The target is an Ig-like domain-containing protein from Papilionoidea, possibly just one domain of it: MRLNKPQIRIVTSAITGHGTFNKHLFTIGVTDSPLCRACMGEEETAAHVLLKCPEVATYRAKHLGTPGSLSEVACNIKGLLSFFGEISWLE

The starting nanobody, numbered sequentially along its chain, is: QVQLVESGGGLVQAGGSLRLSCAASGSTISYYNTGWYRQAPGKQRDFLAVIYSSGSIRYADSVKGRFTISRDNAKNTAYLQMNSLKVEDTAVYYCAAAALRGNSGPYWGQGTQVTVSS

Modelled complex:
Amino acid sequence: MRLNKPQIRIVTSAITGHGTFNKHLFTIGVTDSPLCRACMGEEETAAHVLLKCPEVATYRAKHLGTPGSLSEVACNIKGLLSFFGEISWLE
Amino acid sequence: QVQLVESGGGLVQAGGSLRLSCAASGSTISYYNTGWYRQAPGKQRDFLAVIYSSGSIRYADSVKGRFTISRDNAKNTAYLQMNSLKVEDTAVYYCAAAALRGNSGPYWGQGTQVTVSS
Repeated sequence: MRLNKPQIRIVTSAITGHGTFNKHLFTIGVTDSPLCRACMGEEETAAHVLLKCPEVATYRAKHLGTPGSLSEVACNIKGLLSFFGEISWLE
Repeated sequence: QVQLVESGGGLVQAGGSLRLSCAASGSTISYYNTGWYRQAPGKQRDFLAVIYSSGSIRYADSVKGRFTISRDNAKNTAYLQMNSLKVEDTAVYYCAAAALRGNSGPYWGQGTQVTVSS
């Protein structure tokens, strides 16, 4: 199986909790806000987006089920890619 | 890309009211989730309220019952009605807009000052 650069980036970000999420980008000065782009009310972290955010819950259920931890998500690379693809975060 | 301009800030006595406006241009505001935030000097920017593209609304507990967010799609503008203002509501107020699909935003306005005097 071969992943392209955006797919590697998002998978690595989800596993490490860094990279493409606004909390991390804000901490390193890349963006001016840590705000979750979906719910607009909480910080955008891997845990928030993949486990908790209500505004992506339908897409999470469709592609990831009801994961209880980031470790569970890390074991489902195909679901993870489908999830971010549907919400258009792979670009 | 959407541009946002806040207005309606000013000086008001405690117990008074203000309505803030967030005028959008360059795109249709109803495409976005639109939120209001505030930042007092030396503090982090606090979430106040959000109206989603669907029309669903959420408030921070600290302002529930006193503040009301709304949107007028014909005027391409979101509003924050602030009642029963307190001195601790003094801050710069910002609106922001983001869309989930297309990985768009958040885009921020420049802010409008609200000063509540006792």

All structures and effects on binding described here are computed, not measured.

## Variant 1

A99M/N103D, both in CDR3, is expected to help. Binder position 99 only grazes target R37, whether alanine or methionine. N103 hydrogen-bonded to R37 and rested against target W89, while D103 holds no steady contact despite the positive charge nearby. Elsewhere, binder N33 gains packing with target M40, and binder R101 with target I87 and S88, which may outweigh the loss. This becomes the current lead.

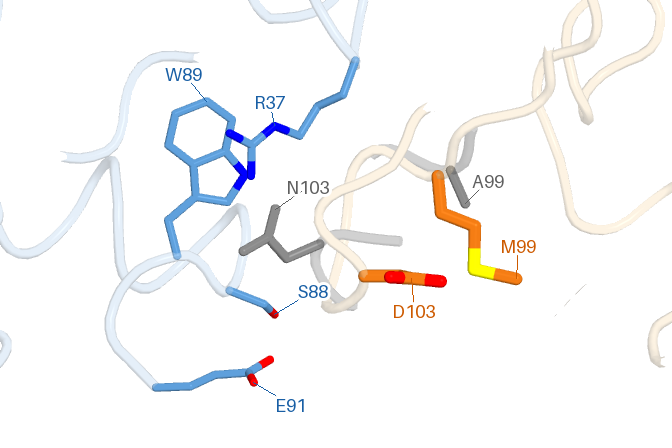
N103D and A99M near target R37, S88, W89 and E91, with old side chains gray, new ones orange and target residues blue. In every panel, a dashed line is a polar contact in that particular model; the description keeps to bonds found in a majority of the models.

## Variant 2

V50E/M99Q/S104D is expected to hurt badly, and no reliable complex is predicted. In CDR2, V50 lay against target M40, so glutamate would put a charge beside a greasy side chain. That is a plausible cause, though the two CDR3 swaps, both at the edge of target R37, may contribute.

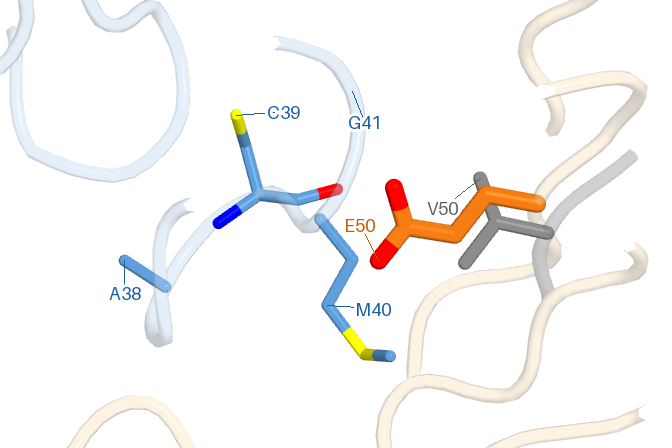
V50E beside target A38, C39, M40 and G41.

## Variant 3

With A96G/A97Y/S104A, the expected harm is large and the binding mode becomes uncertain. The two CDR3 alanines only brushed target M40, and S104 only brushed target R37. Such light contacts don't explain the result, although tyrosine may be too bulky at 97.

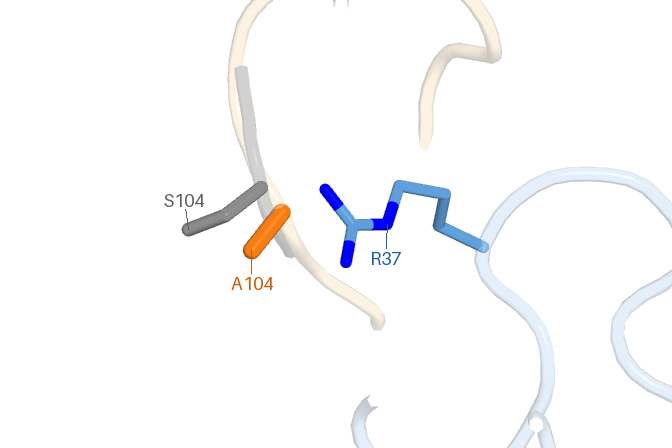
S104A next to target R37.

## Variant 4

G35E/L100I/G102N is also expected to hurt a great deal, leaving no dependable pose. Binder L100 nestled among target A38, V56, Y59 and I87, with its backbone hydrogen-bonded to W89. Isoleucine is similarly hydrophobic but branches closer to the backbone, which may fit poorly. Meanwhile, CDR1 position 35 acquires a charge near target M40, and CDR3 loses a flexible glycine that had no steady contact.

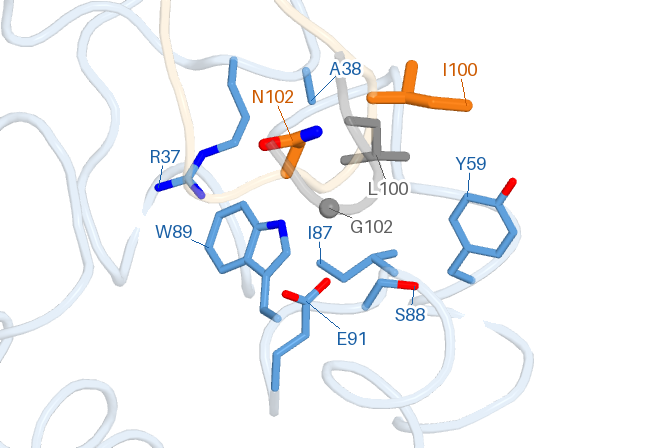
L100I and G102N laid onto the lead's pose, near target R37, Y59, I87 and W89.

## Variant 5

M99S/L100I/R101S should hurt severely, and the model cannot place the nanobody with confidence. Besides repeating the isoleucine, it shortens binder R101, which hydrogen-bonded to target Y59 and the E86 backbone while lying along I87 and S88. Serine probably cannot span that distance.

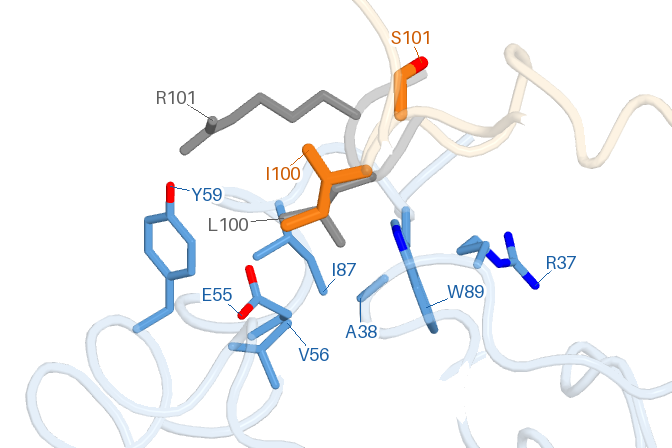
L100I and R101S with target A38, V56, Y59, I87 and W89.

## Variant 6

For M99A/L100I/S104D, the prediction is again heavy harm with no settled pose. Binder R101 is intact, and A99 merely restores the starting residue. Suspicion therefore falls on isoleucine in the hydrophobic patch or aspartate near target R37, but the two cannot be separated.

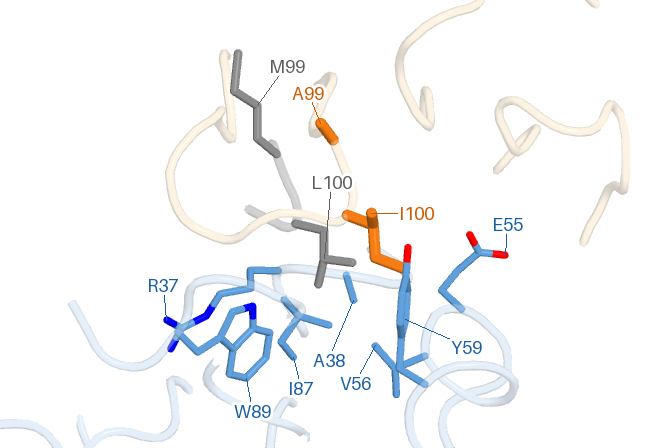
L100I and M99A with target R37, A38, V56, Y59 and I87.

## Variant 7

G35S/A97V/S104D is expected to hurt substantially, with no trustworthy complex. Binder G35 and A97 both skimmed target M40, and enlarging them may crowd it or disturb the nanobody's own fold. S104D recurs too, so crowding is only one possibility.

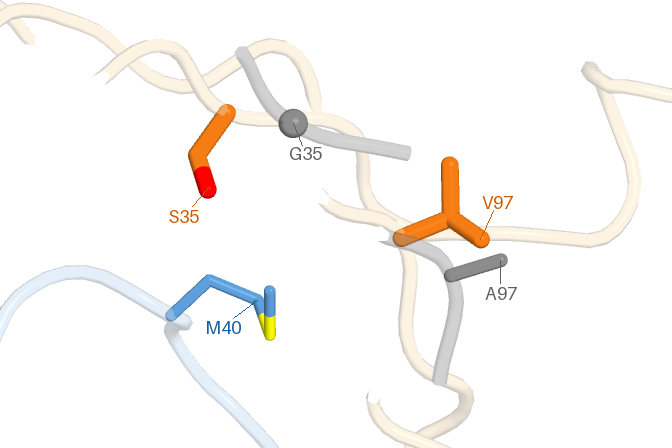
G35S and A97V around target M40.

## Variant 8

R58T/G102S is expected to hurt sharply. CDR2 position 58 has no steady contact before or after, and S102 adds only glancing ones with target R37, I87, S88 and W89. The packing that binder N33 and R101 gained in variant 1 disappears. Perhaps the loop needs glycine's backbone freedom at 102.

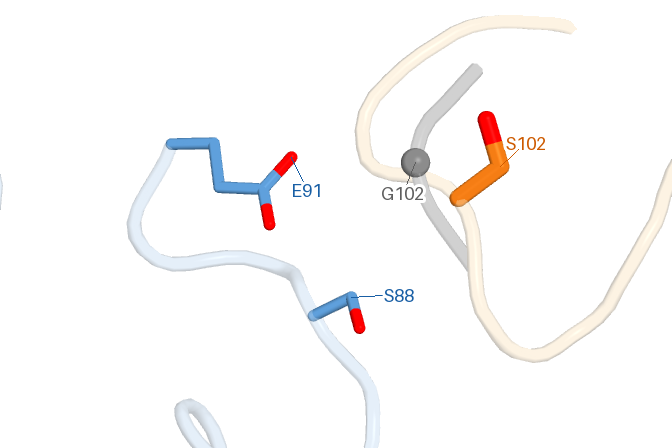
G102S near target S88 and E91.

## Variant 9

A large setback is expected from G35V/V50F/L100Y, which yields no convincing pose. All three side chains grow: two beside target M40 and one in the patch around target Y59 and I87. The space around M40 may be overfilled, and the tyrosine cannot be judged separately.

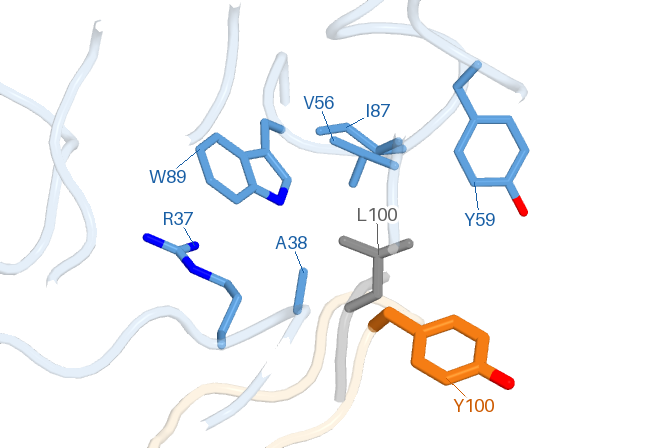
L100Y laid onto the lead's pose, among target A38, V56, Y59, I87 and W89.

## Variant 10

A98G/D103A/G105Y, all in CDR3, is expected to help. G98 loosens the alanine's contact with target R37 and M40, and A103 grazes R37 where aspartate made no steady contact. Y105 reaches target L25 and T31, whereas glycine only skimmed target N22.

Binder L100 now also leans on target W89, the binder S104 backbone bonds to N22, and binder P106 meets M40 as binder N33 leaves it. The loop seems to settle differently, though no single swap can be credited. All three carry forward in the new lead.

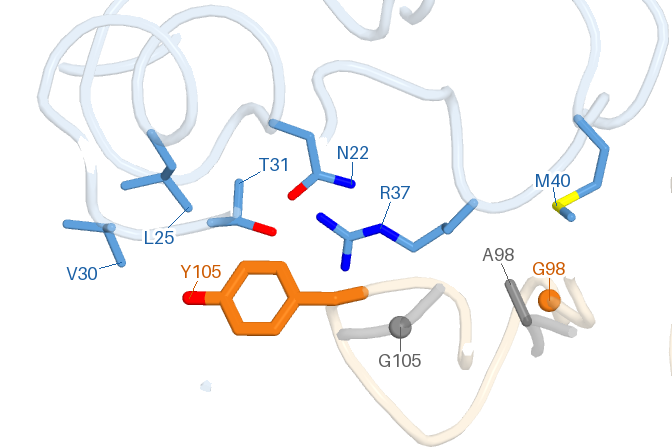
G105Y and A98G with target N22, L25, T31, R37 and M40.

## Variant 11

R101S/P106G is expected to do major harm, and the predicted pose becomes unreliable. Binder R101 bonded to the target E86 backbone and lay along I87 and S88, while binder P106 covered target L35 and M40. Both swaps remove contact surface, and trading proline for glycine probably slackens CDR3 as well.

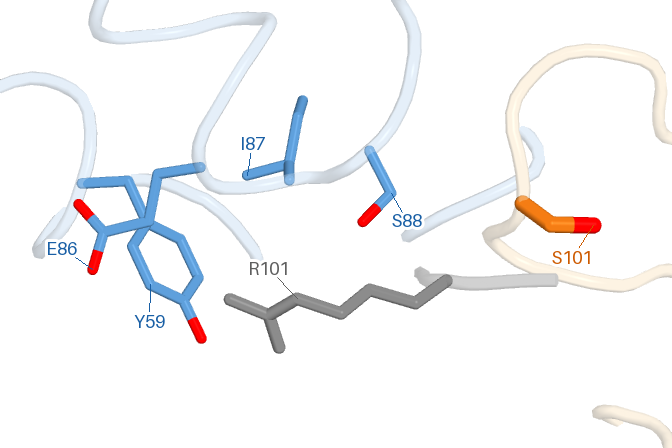
R101S facing target Y59, E86, I87 and S88.

## Variant 12

R58Y/R101K is expected to hurt, though more moderately. Binder K101 keeps arginine's bond to the target E86 backbone and its packing with I87 and S88, and position 58 still has no steady partner. The contacts don't account for the decline.

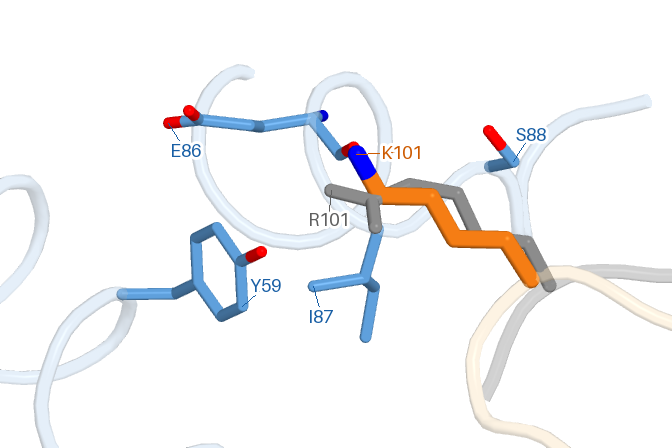
R101K beside target Y59, E86, I87 and S88.

## Variant 13

With R58F/G98P/L100R, expect serious harm and no well-defined complex. Arginine brings a charge to where binder L100 sat among target V56, Y59, I87 and W89, a largely nonpolar surface. Proline restricts the CDR3 backbone beside target R37 and M40. Either could be responsible, as could the loss of binder R58, although it had no steady contact.

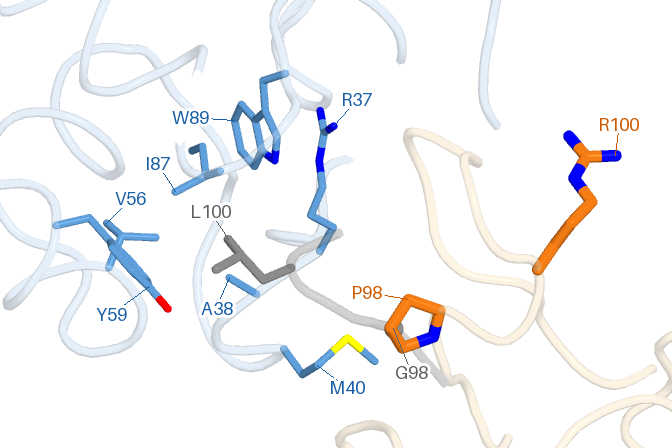
L100R and G98P laid onto the lead's pose, near target R37, M40, Y59, I87 and W89.

## Variant 14

T28S/L100Y/Y105G is expected to help. CDR1 position 28 makes no steady contact either way. Binder Y100 gives up leucine's packing with target V56 and W89, but keeps Y59, I87 and the backbone bond to W89, and adds a hydrogen bond to Y59. A ring with a hydroxyl seems to suit this patch, so variant 9 may have suffered from its other swaps.

Restoring G105 gives up target L25 and T31, and its backbone takes over the bond to target N22 from binder S104. Binder R101 loses its packing with I87 and S88. However, binder N33 now bonds to target E55, binder R58 forms a salt bridge with target E42, and the binder G102 backbone bonds to target R37. The three swaps together make the new lead.

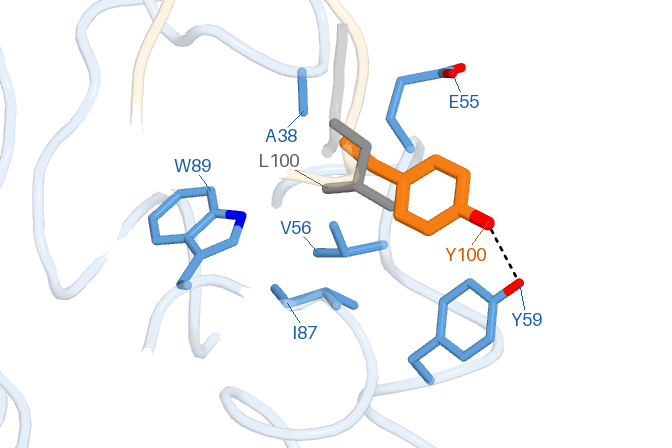
L100Y among target A38, E55, V56, Y59, I87 and W89.

## Variant 15

Y52K/R58K/R101V is expected to hurt considerably. In CDR2, Y52 bonded to the target C39 backbone and rested on C39 and E55; lysine offers only a salt bridge to E55. K58 keeps the positive charge yet loses arginine's links to target G41 and E42. V101, like the arginine in this lead, makes only faint contact.

Binder F47 also leaves G41, and binder G102 loses its bond to target R37. New packing at target M40 and V56 apparently cannot compensate.

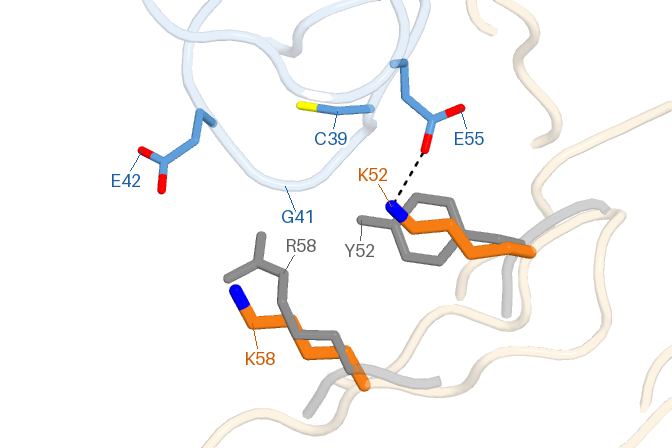
Y52K and R58K with target C39, G41, E42 and E55.

## Variant 16

Y100L/R101G/G102Y should hurt markedly. Leucine touches target Y59 and W89 without tyrosine's hydrogen bonds, and position 101 stays peripheral. The binder G102 backbone bonded to target R37, I87 and W89, but Y102 merely brushes R37. Binder A103 loses target S88 and W89, and binder N33 loses target E55. Since leucine served in earlier leads, the likelier cause is a loop reshaped at 101 and 102.

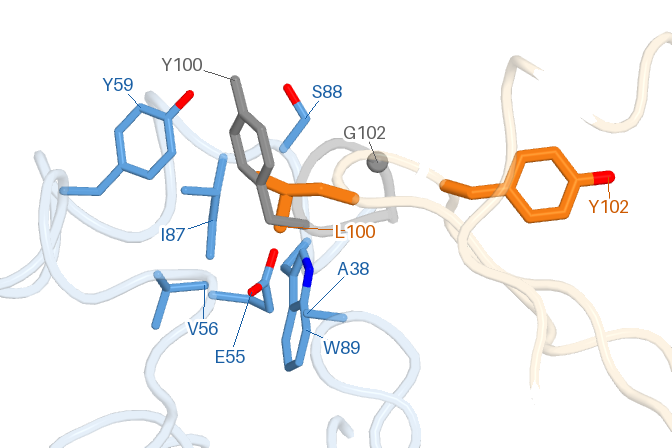
Y100L and G102Y near target Y59, I87, S88 and W89.

## Variant 17

A96H/S104H is expected to hurt greatly, with no credible pose remaining. These small CDR3 residues were only lightly in touch with target M40 and R37, respectively. The rings might crowd the site, but variant 3 suffered with smaller residues at both positions, so size is an incomplete explanation.

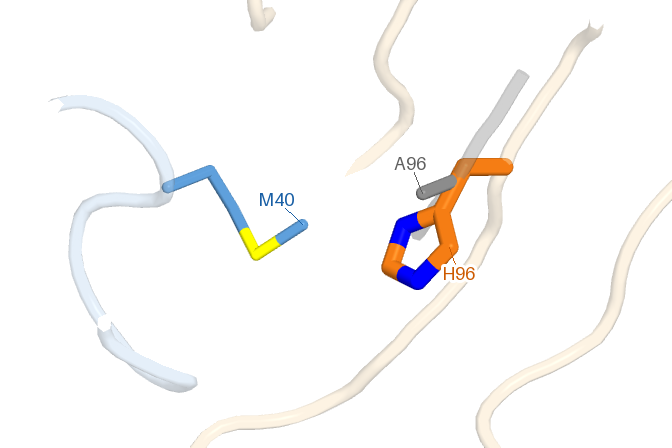
A96H next to target M40.

## Variant 18

For G98Y/Y100I/R101S, the expected damage is severe and the pose is unresolved. Binder I100 has no hydroxyl to bond with target Y59, and Y98 puts a large ring where glycine just cleared target R37 and M40. S101 replaces only weak contacts, making it a less obvious cause.

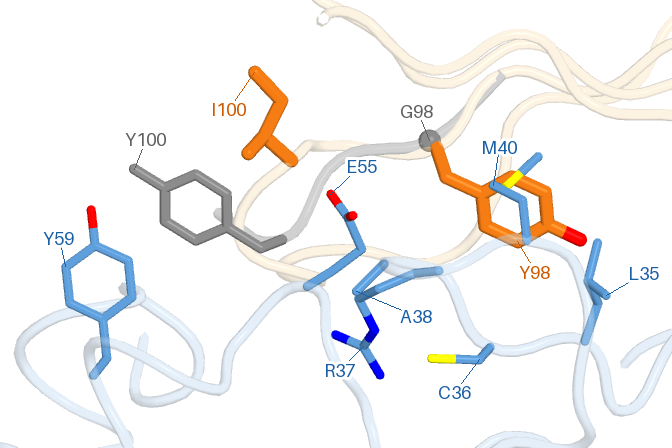
Y100I and G98Y laid onto the lead's pose, near target R37, A38, M40 and Y59.

## Variant 19

N33P/Y100M is expected to hurt a lot. In CDR1, proline rests against target C39 and E55 but cannot make asparagine's hydrogen bonds to E55 and the A38 backbone. Binder M100 fits against target V56, Y59 and I87, without the bond to Y59. Binder Y52 and G102 lose their bonds to target C39 and R37. Extra packing appears at target F26, M40 and P54, but seems a poor exchange for the polar network.

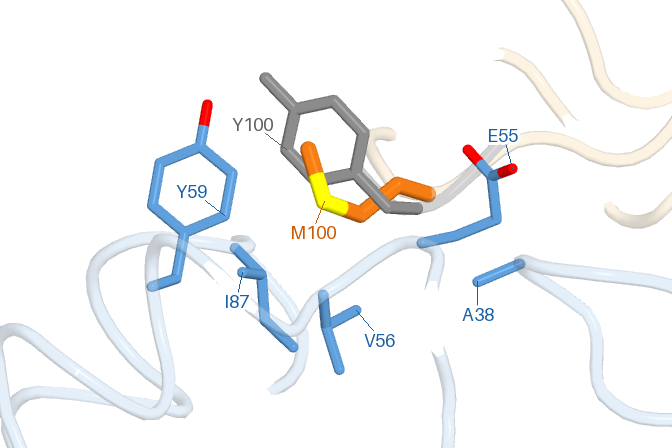
Y100M among target A38, E55, V56, Y59 and I87.

## What this target wants

The best design is variant 14, which differs from the start by T28S/A98G/A99M/L100Y/N103A and is predicted to bind far better, with a confidently modelled interface: QVQLVESGGGLVQAGGSLRLSCAASGSSISYYNTGWYRQAPGKQRDFLAVIYSSGSIRYADSVKGRFTISRDNAKNTAYLQMNSLKVEDTAVYYCAAGMYRGASGPYWGQGTQVTVSS

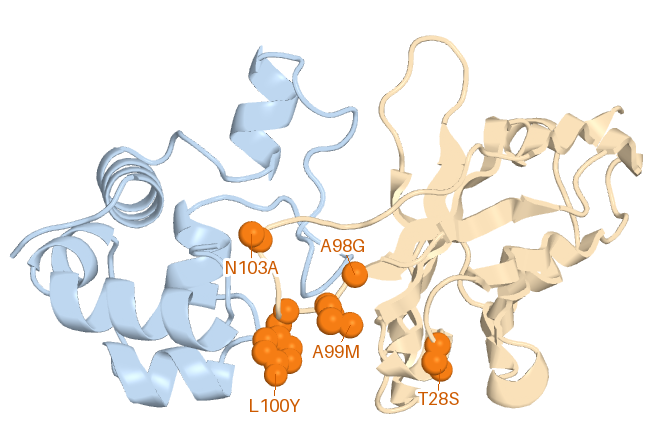
The whole final complex, target pale blue and binder pale orange, with side chains that differ from the start as orange spheres.

The predictions favor a close, mostly nonpolar fit around the target loop from L35 to G41. Binder framework residues Y37, F47 and W108 supply aromatic surface, Y37 also bonds to the target M40 backbone, and binder V50 and P106 flank M40. Nearby binder positions 35 and 96 to 98 do best as glycine or alanine.

On the polar side, they favor binder N33 and Y52, which meet target E55 and bond to the backbone of A38 and C39, respectively. Binder R58 pairs with target E42.

In CDR3, position 100 suits tyrosine, or leucine in earlier leads, against target Y59 and I87. The backbones of binder M99, G102, A103 and G105 bond to target N22, R37 and I87 to W89, so loop shape probably matters as much as side chains. R101 and S104 are worth keeping despite their light final contacts, since every variant replacing either is predicted to be worse.

Because the swaps always came in groups, the cautions are inferences. The predictions argue against bulk or charge beside target M40, isoleucine or arginine at binder 100, any side chain at binder 102, and trading established hydrogen bonds for packing alone.